# Variants of a nanobody against quinol monooxygenase YgiN

The target was quinol monooxygenase YgiN from Streptomycetaceae.

Target sequence: MPLTVVARFEAGPGQEDRLRTELEAMIEPSVDEPGCLAYELYVDPNRPGRMAVVEEWTCRPAFERHAAGAYRRRVADLLAGPVTVQYLTES

Starting nanobody, numbered sequentially along the chain: QWQLVESGGGLVQAGGSLRLSCTASGFTISKNKMGWYRQTAGNEREWVAFINYSGDTEYADSVKGRFTISRDNAKNTVYLQMNSLKPEDTAVYYCAAIQARTREISWGQGTPVTVSS

This is the structural model for those sequences.
Amino acid sequence: MPLTVVARFEAGPGQEDRLRTELEAMIEPSVDEPGCLAYELYVDPNRPGRMAVVEEWTCRPAFERHAAGAYRRRVADLLAGPVTVQYLTES
Amino acid sequence: QWQLVESGGGLVQAGGSLRLSCTASGFTISKNKMGWYRQTAGNEREWVAFINYSGDTEYADSVKGRFTISRDNAKNTVYLQMNSLKPEDTAVYYCAAIQARTREISWGQGTPVTVSS
């Protein structure tokens, strides 16, 4: 079943630009994944260390393969805490 | 403008095969994620099979092993080979171009498929 996900990233102190650069670099490979229906990066203009990716996937396993990718390890050191994942349900 | 035209639908007995075609104009299919959805009366369109820019594929569980998506870039055409058809596969089949960067889907007009028992 298709799902919509909001993944939230908060940069550690001084890591805002590096985190943004890494997340921007992940847009193209993410949109190419066969199960990806949407992948949109947003930056909070009032809190530039807070970023969100709004994602849509064909199924949960497609999202889980994406979330297990090596890029999540590359950004882990740049984060103030773990990535927050919110699953949205359509009624 | 982006246009998608499906063909190849029809009536077929259960256990039979059909090949659907989708010819695109206004854009190049090899640079886009392409796929097939299907819709039965009173229900939402459901995805069936996708092929991405790199040629990787993904299938809905209900069609894995029976359906194969492919493309012919020279003809700007995407195919859905449907084997071992079941009455449950009866639907209108839609070709789609998925632009995940902008959350947009371009739709064809649909081609009906009826699988009789």
């Amino acid at each position: 079943m298709p799902l919509t996900v909001v993944a939230r990233f908060e940069a550690g102190p001084g890591q805002e630009d590096r985190l943004r650069t890494e997340l921007e670099a992940m847009i193209e490979p993410s949109v190419d994944e066969p199960g990806c229906l949407a992948y949109e990066l947003y930056v909070d203009p009032n809190r530039p260390g807070r970023m969100a990716v709004v994602e849509e996937w064909t199924c949960r396993p497609a999202f889980e393969r994406h979330a297990a990718g090596a890029y999540r390890r590359r950004v882990a050191d740049l984060l103030a805490g773990p990535v927050t994942v919110q699953y949205l349900t359509e009624s | 403008q982006w246009q998608l035209v499906e063909s190849g639908g029809g009536l077929v007995q259960a256990g039979g095969s059909l090949r659907l075609s989708c010819t695109a104009s206004g854009f190049t299919i090899s640079k886009n994620k392409m796929g097939w959805y299907r819709q039965t009366a009173g229900n939402e369109r459901e995805w069936v099979a996708f092929i991405n820019y790199s040629g990787d594929t993904e299938y809905a569980d209900s069609v894995k092993g029976r359906f194969t998506i492919s493309r012919d870039n020279a003809k700007n055409t995407v195919y859905l080979q449907m084997n071992s058809l079941k009455p449950e596969d009866t639907a209108v089949y839609y070709c789609a171009a998925i632009q995940a960067r902008t959350r947009e889907i371009s739709w064809g007009q649909g081609t009906p498929v009826t699988v009789s028992s």

All structures and outcomes described here came from computation, and none was measured in an experiment.

## Asparagine 52 to arginine

The first mutant changed the binder's asparagine 52, in CDR2, to arginine. Asn52 had hydrogen-bonded to the backbone of target Asp32 and rested against both that residue and Pro34.

Predicted affinity was lower, so the starting sequence remained the working design. The model could not place the mutant with confidence. Arginine was probably too long for a spot where a short amide reached the target's backbone.

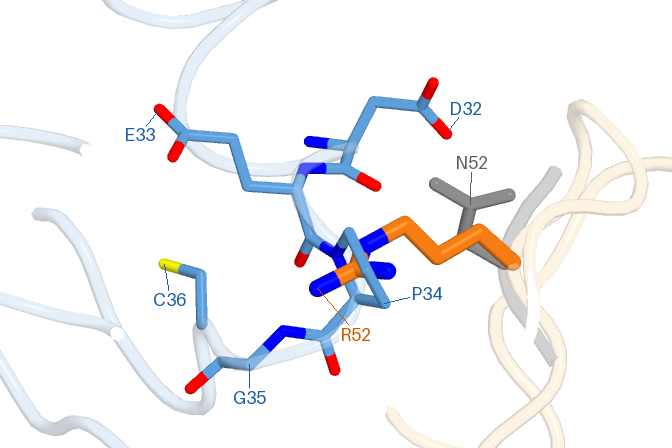
Asparagine 52 to arginine, laid onto the earlier pose, with the old side chain gray, the new one orange and target residues Asp32 to Cys36 blue. These views use one predicted model apiece and draw its polar contacts as dashes; a bond that most other predictions lack is treated as absent in the text.

## Alanine 100 to leucine

In CDR3, alanine 100 was swapped to leucine. The alanine had nestled against target Val31, Cys36 and Leu37, while its backbone hydrogen-bonded to that of target Tyr39.

The modelled interface deteriorated, and the swap was dropped. No reliable pose emerged. Although leucine suits hydrophobic neighbours, there may have been room for little more than a methyl group.

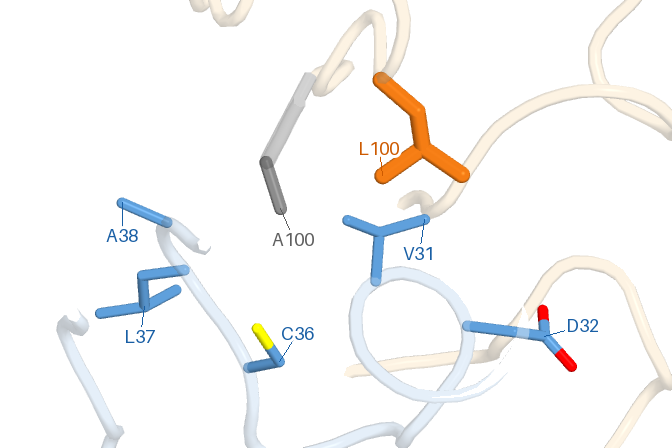
Alanine 100 to leucine, overlaid on the earlier pose near target Val31, Cys36 and Leu37.

## Arginine 103 to tyrosine

Further along CDR3, arginine 103 lay against target Ala38 and Glu40. This mutant changed it to tyrosine.

By the model, it was less likely to bind, and Arg103 stayed. Its position on the target was uncertain, but losing a positive charge beside the acidic Glu40 was a plausible cost.

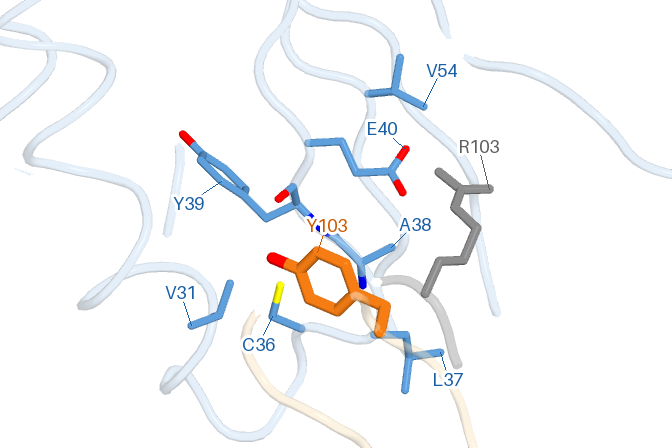
Arginine 103 to tyrosine, set on the earlier pose beside target Ala38, Tyr39 and Glu40.

## Alanine 100 to arginine

This swap took the binder's alanine 100 to arginine, putting a long, charged side chain where a methyl group had met target Val31, Cys36 and Leu37.

Predicted affinity fell, so alanine was retained. The model found no convincing arrangement for the pair. As with leucine, the extra bulk probably kept CDR3 from lying close to the target.

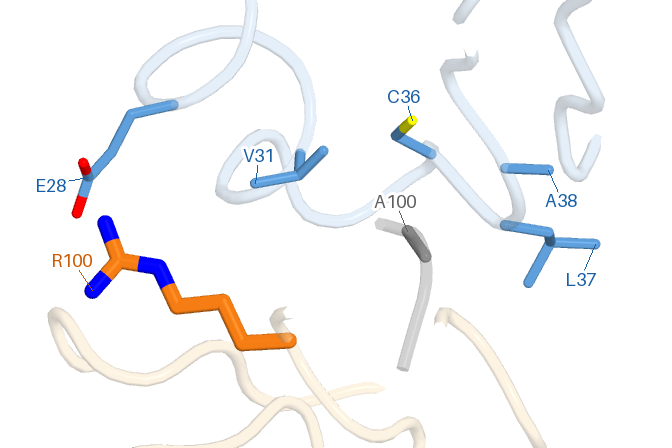
Alanine 100 to arginine, superimposed on the earlier pose with target Glu28, Val31, Cys36 and Leu37.

## Isoleucine 98 to valine

Isoleucine 98, a CDR3 residue in contact with target Leu37, was shortened by one carbon to valine.

The modelled interface improved, and this mutant became the working design. Val98 still touched Leu37, keeping a branched hydrophobic group against a hydrophobic partner. The contacts did not explain the gain.

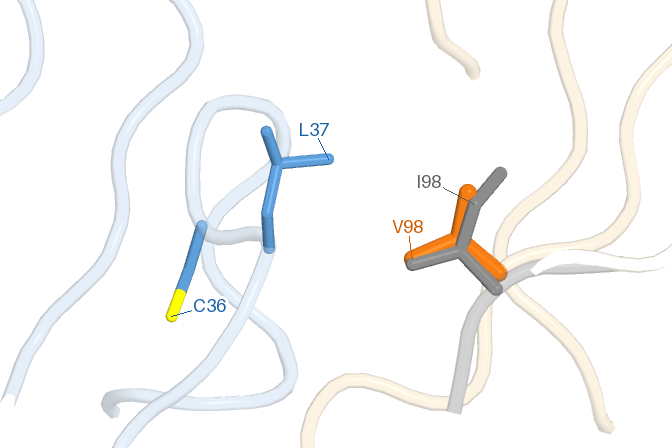
Isoleucine 98 to valine, next to target Cys36 and Leu37.

## Arginine 101 to phenylalanine

Arginine 101 in CDR3 formed a salt bridge with target Glu28 and leaned on target Val31. It was changed to phenylalanine.

Predicted affinity was much lower, and the swap was discarded. No trustworthy pose was found. An aromatic ring might cover valine, but it cannot pair with glutamate's charge, which suggested that the salt bridge mattered.

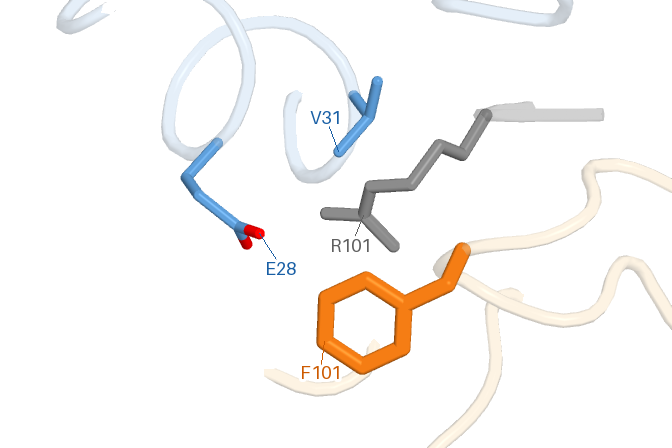
Arginine 101 to phenylalanine, laid over the earlier pose by target Glu28 and Val31.

## Alanine 100 to proline

Next, the binder's alanine 100 went to proline. In the working design, the alanine still sat against target Val31, Cys36 and Leu37.

The mutant was less likely to bind, by the model, and was set aside. Its placement was unresolved. Proline is compact, but its ring adds bulk, restricts the backbone and removes the amide hydrogen, any of which could have disturbed a close fit.

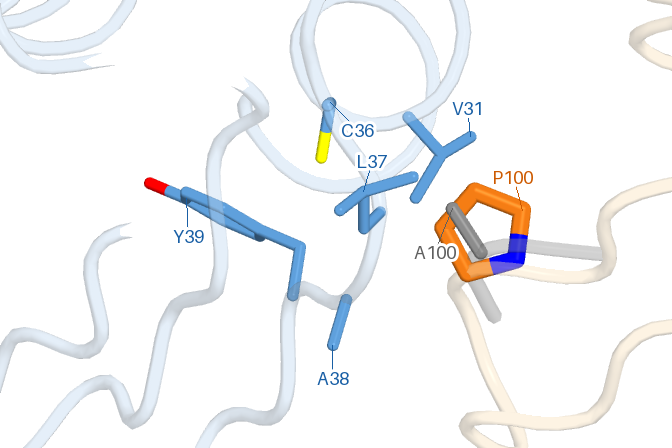
Alanine 100 to proline, among target Val31, Cys36, Leu37 and Tyr39.

## Serine 54 to histidine and arginine 103 to lysine

This mutant combined serine 54 to histidine in CDR2 with arginine 103 to lysine in CDR3. Ser54 had hydrogen-bonded to target Asp32, and Arg103 had contacted target Ala38 and Glu40.

The modelled interface deteriorated sharply, and neither swap was kept. There was no dependable pose to inspect. Histidine may have been too large to replace serine's hydroxyl, or lysine a poor substitute for arginine's broad charged tip, but the effects could not be separated.

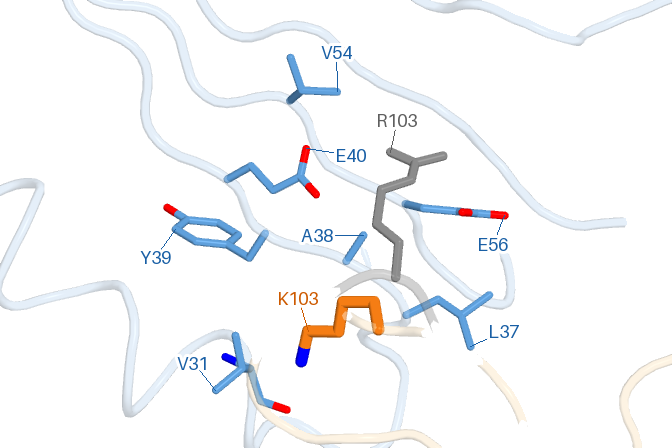
Arginine 103 to lysine, placed on the earlier pose near target Ala38, Glu40 and Glu56.

## Tyrosine 53 to arginine

Tyrosine 53 in CDR2 was swapped to arginine. The tyrosine had used only its backbone, which hydrogen-bonded to target Asp32.

Predicted affinity was higher, and Arg53 joined Val98 in the working design. Arginine kept the backbone bond, lay against Asp32 and formed salt bridges with target Glu28 and Asp32. The binder's Lys33 also gained contact with Asp32. The likely benefit was a positive charge facing an acidic stretch of helix.

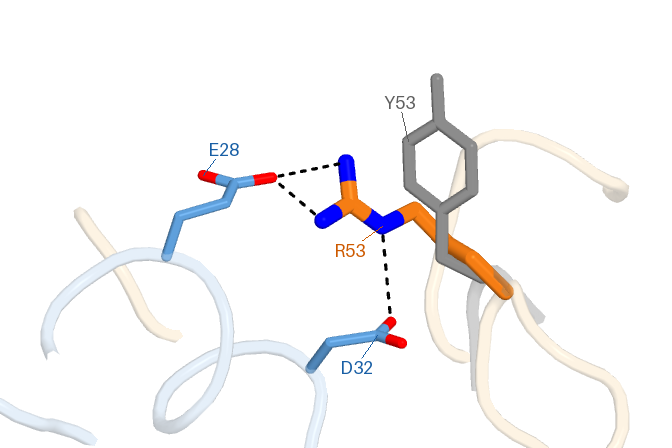
Tyrosine 53 to arginine, with target Glu28 and Asp32.

## Phenylalanine 50 to threonine

The ring of phenylalanine 50, in CDR2, spanned target Pro34, Leu37 and Thr58. Here it was changed to threonine.

The model rated this mutant far less likely to bind, so Phe50 stayed. The complex could not be predicted with confidence. A small, polar threonine probably left bare much of the surface that the ring had covered.

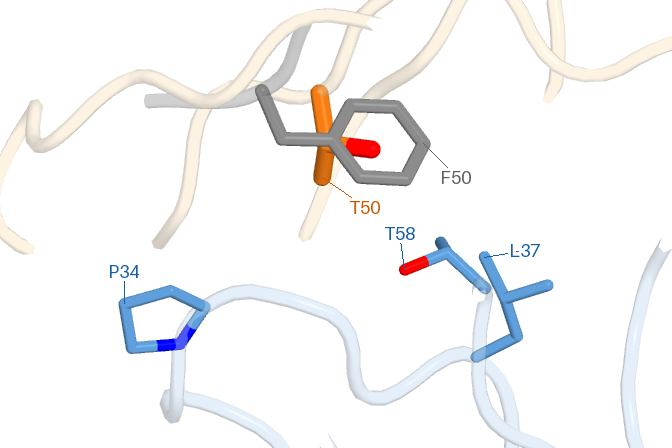
Phenylalanine 50 to threonine, beside target Pro34, Leu37 and Thr58.

## Lysine 33 to arginine

In CDR1, lysine 33 was changed to arginine. The lysine had hydrogen-bonded to the backbone of target Val31, Glu33 and Cys36 while lying along Asp32 and Pro34.

Predicted affinity dropped steeply, and lysine was retained. The mutant had no well-defined pose. Positive charge alone was apparently insufficient: lysine's compact tip may fit a cluster of backbone oxygens that arginine's wide, flat group cannot.

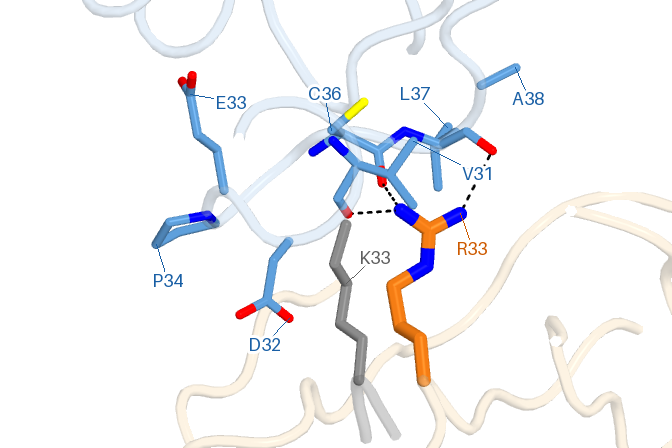
Lysine 33 to arginine, with target Val31, Asp32, Glu33, Pro34 and Cys36.

## Aspartate 56 to phenylalanine

Aspartate 56, a CDR2 residue resting on target Pro34, was swapped to phenylalanine.

The modelled interface deteriorated badly, and the working design was unchanged. No clear binding arrangement emerged. Aromatic rings often stack well on proline, so the old contact offered little explanation. Perhaps the ring was too large, or aspartate helped shape the CDR2 turn.

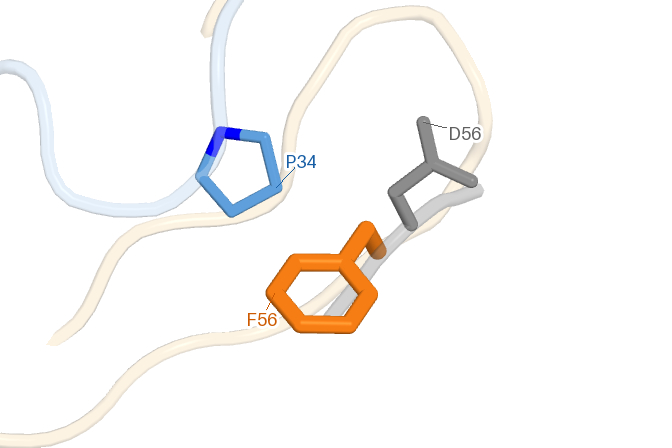
Aspartate 56 to phenylalanine, next to target Pro34.

## Lysine 33 to asparagine

The binder's lysine 33 was now changed to asparagine, a shorter, neutral replacement for the side chain that bonded to the backbone of target Val31, Glu33 and Cys36.

Binding was much less likely, by the model, and the swap was rejected. The mutant could not be positioned reliably. Asparagine can donate hydrogen bonds but probably fell short of these partners. Together with the arginine result, this pointed to a need for lysine's particular reach and tip.

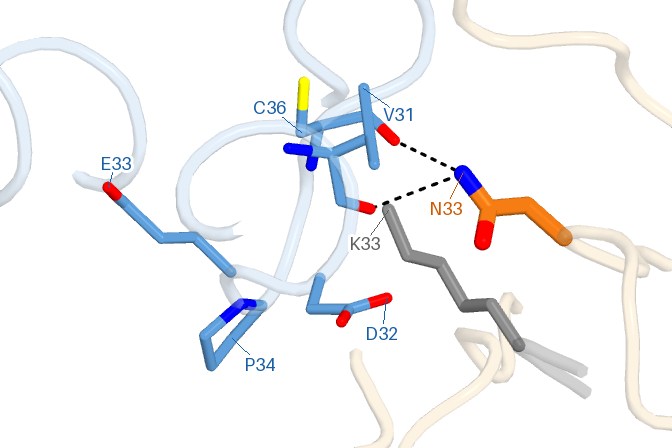
Lysine 33 to asparagine, near target Val31, Glu33, Pro34 and Cys36.

## Glutamate 58 to leucine

The binder's glutamate 58, in CDR2, touched target Pro34 and made a salt bridge with target Arg65. It was swapped to leucine.

Predicted affinity rose, and Leu58 was carried forward. The salt bridge was gone, but the Pro34 contact remained. Elsewhere, the binder's framework Trp47 gained a hydrogen bond to the backbone of target Thr58, and binder Phe50 lost contact with target Leu37. A nonpolar neighbour may have suited Pro34 better, and salt bridges exposed to water often contribute little.

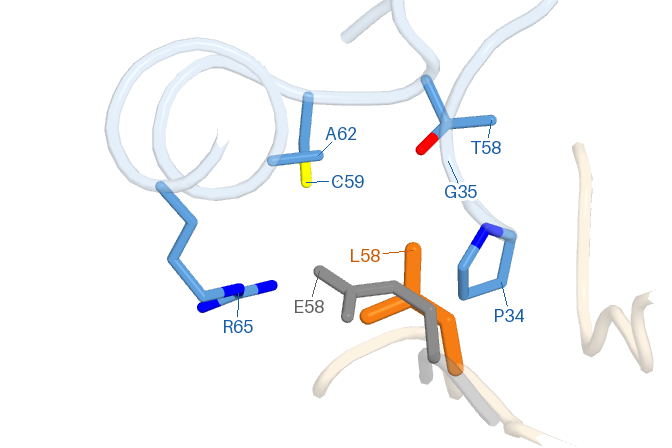
Glutamate 58 to leucine, with target Pro34, Gly35, Thr58 and Arg65.

## Leucine 58 to isoleucine and valine 98 to isoleucine

This mutant changed the binder's leucine 58 to isoleucine and returned valine 98 to isoleucine. Leu58 had contacted target Pro34, and Val98 target Leu37.

The modelled interface improved, and both swaps entered the working design. Ile58 reached target Gly35 as well as Pro34, Ile98 stayed on Leu37, and binder Phe50 traded its Pro34 contact for Leu37. The hydrophobic residues may have fitted better as a group. Neither swap could take the credit alone, and valine had earlier been preferred at position 98 in a different background.

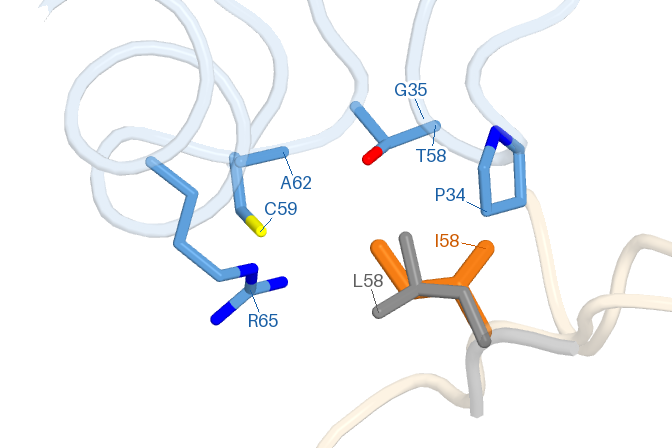
Leucine 58 to isoleucine, beside target Pro34, Gly35 and Thr58.

## Arginine 53 to aspartate

Changing the binder's arginine 53 to aspartate reversed the charge of a residue that formed salt bridges with target Glu28 and Asp32.

Predicted affinity was far lower, so Arg53 remained. Asp53 put a negative charge close to Asp32, and the salt bridges disappeared. That target residue also lost its contact with binder Lys33 and its hydrogen bond with binder Ser54. Repulsion was the likely cause, consistent with arginine outperforming neutral tyrosine here.

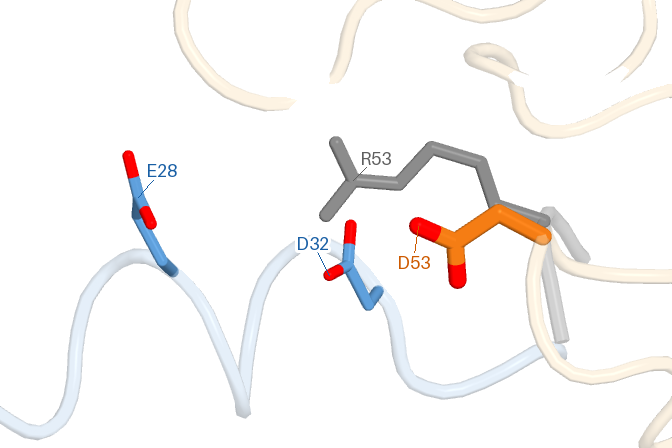
Arginine 53 to aspartate, with target Glu28 and Asp32.

## Threonine 57 to phenylalanine

Threonine 57 in CDR2, which only grazed target Pro34, was swapped to phenylalanine.

Predicted affinity was essentially unchanged, and the working design kept threonine. The ring made similarly faint contact with Pro34, so this position probably lay too far toward the edge to matter much.

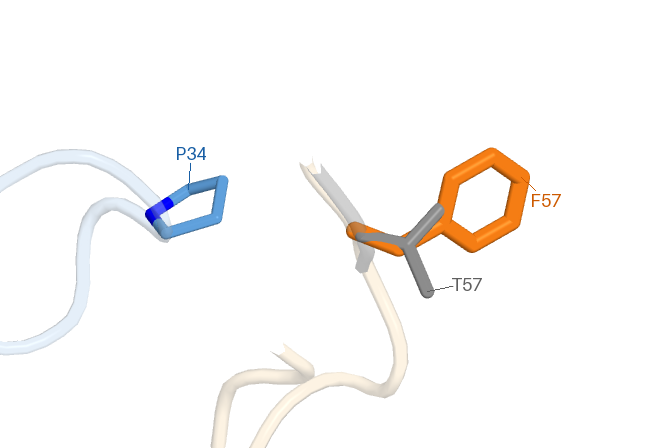
Threonine 57 to phenylalanine, near target Pro34.

## The best design

The best design was the one produced by the paired isoleucine swaps. With position 98 back to its starting residue, its net changes were tyrosine 53 to arginine and glutamate 58 to isoleucine. Its predicted affinity was much higher than that of the start, and its interface was modelled with confidence.

Final sequence: QWQLVESGGGLVQAGGSLRLSCTASGFTISKNKMGWYRQTAGNEREWVAFINRSGDTIYADSVKGRFTISRDNAKNTVYLQMNSLKPEDTAVYYCAAIQARTREISWGQGTPVTVSS

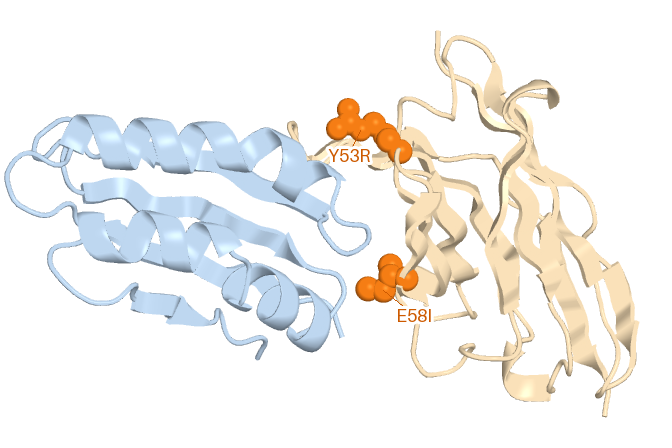
The whole final complex, with the target pale blue, the binder pale orange and the side chains that differ from the start as orange spheres.

## What this target wants from a binder

The predictions favored positive charge facing target Glu28 and Asp32, supplied by binder Arg53 and Arg101, with the binder's small polar Asn52 and Ser54 hydrogen-bonding to Asp32. They also favored arginine at binder position 103, which paired with target Glu40 in the final model. At binder position 33, lysine engaged the target's backbone, and neither arginine nor asparagine could stand in for it.

Around target Pro34, Gly35, Leu37 and Thr58, the preferred binder surface was largely hydrophobic: an aromatic ring at position 50 and branched aliphatic side chains at 58 and 98, best as a pair of isoleucines. Binder Trp47 also contacted this region, though it was never varied. At binder position 100, small alanine beat every replacement tried.

The changes to avoid in the binder, by the model, were negative charge at 53, uncharged rings at 101 or 103, a small polar residue at 50, and added bulk at 52, 56 or 100.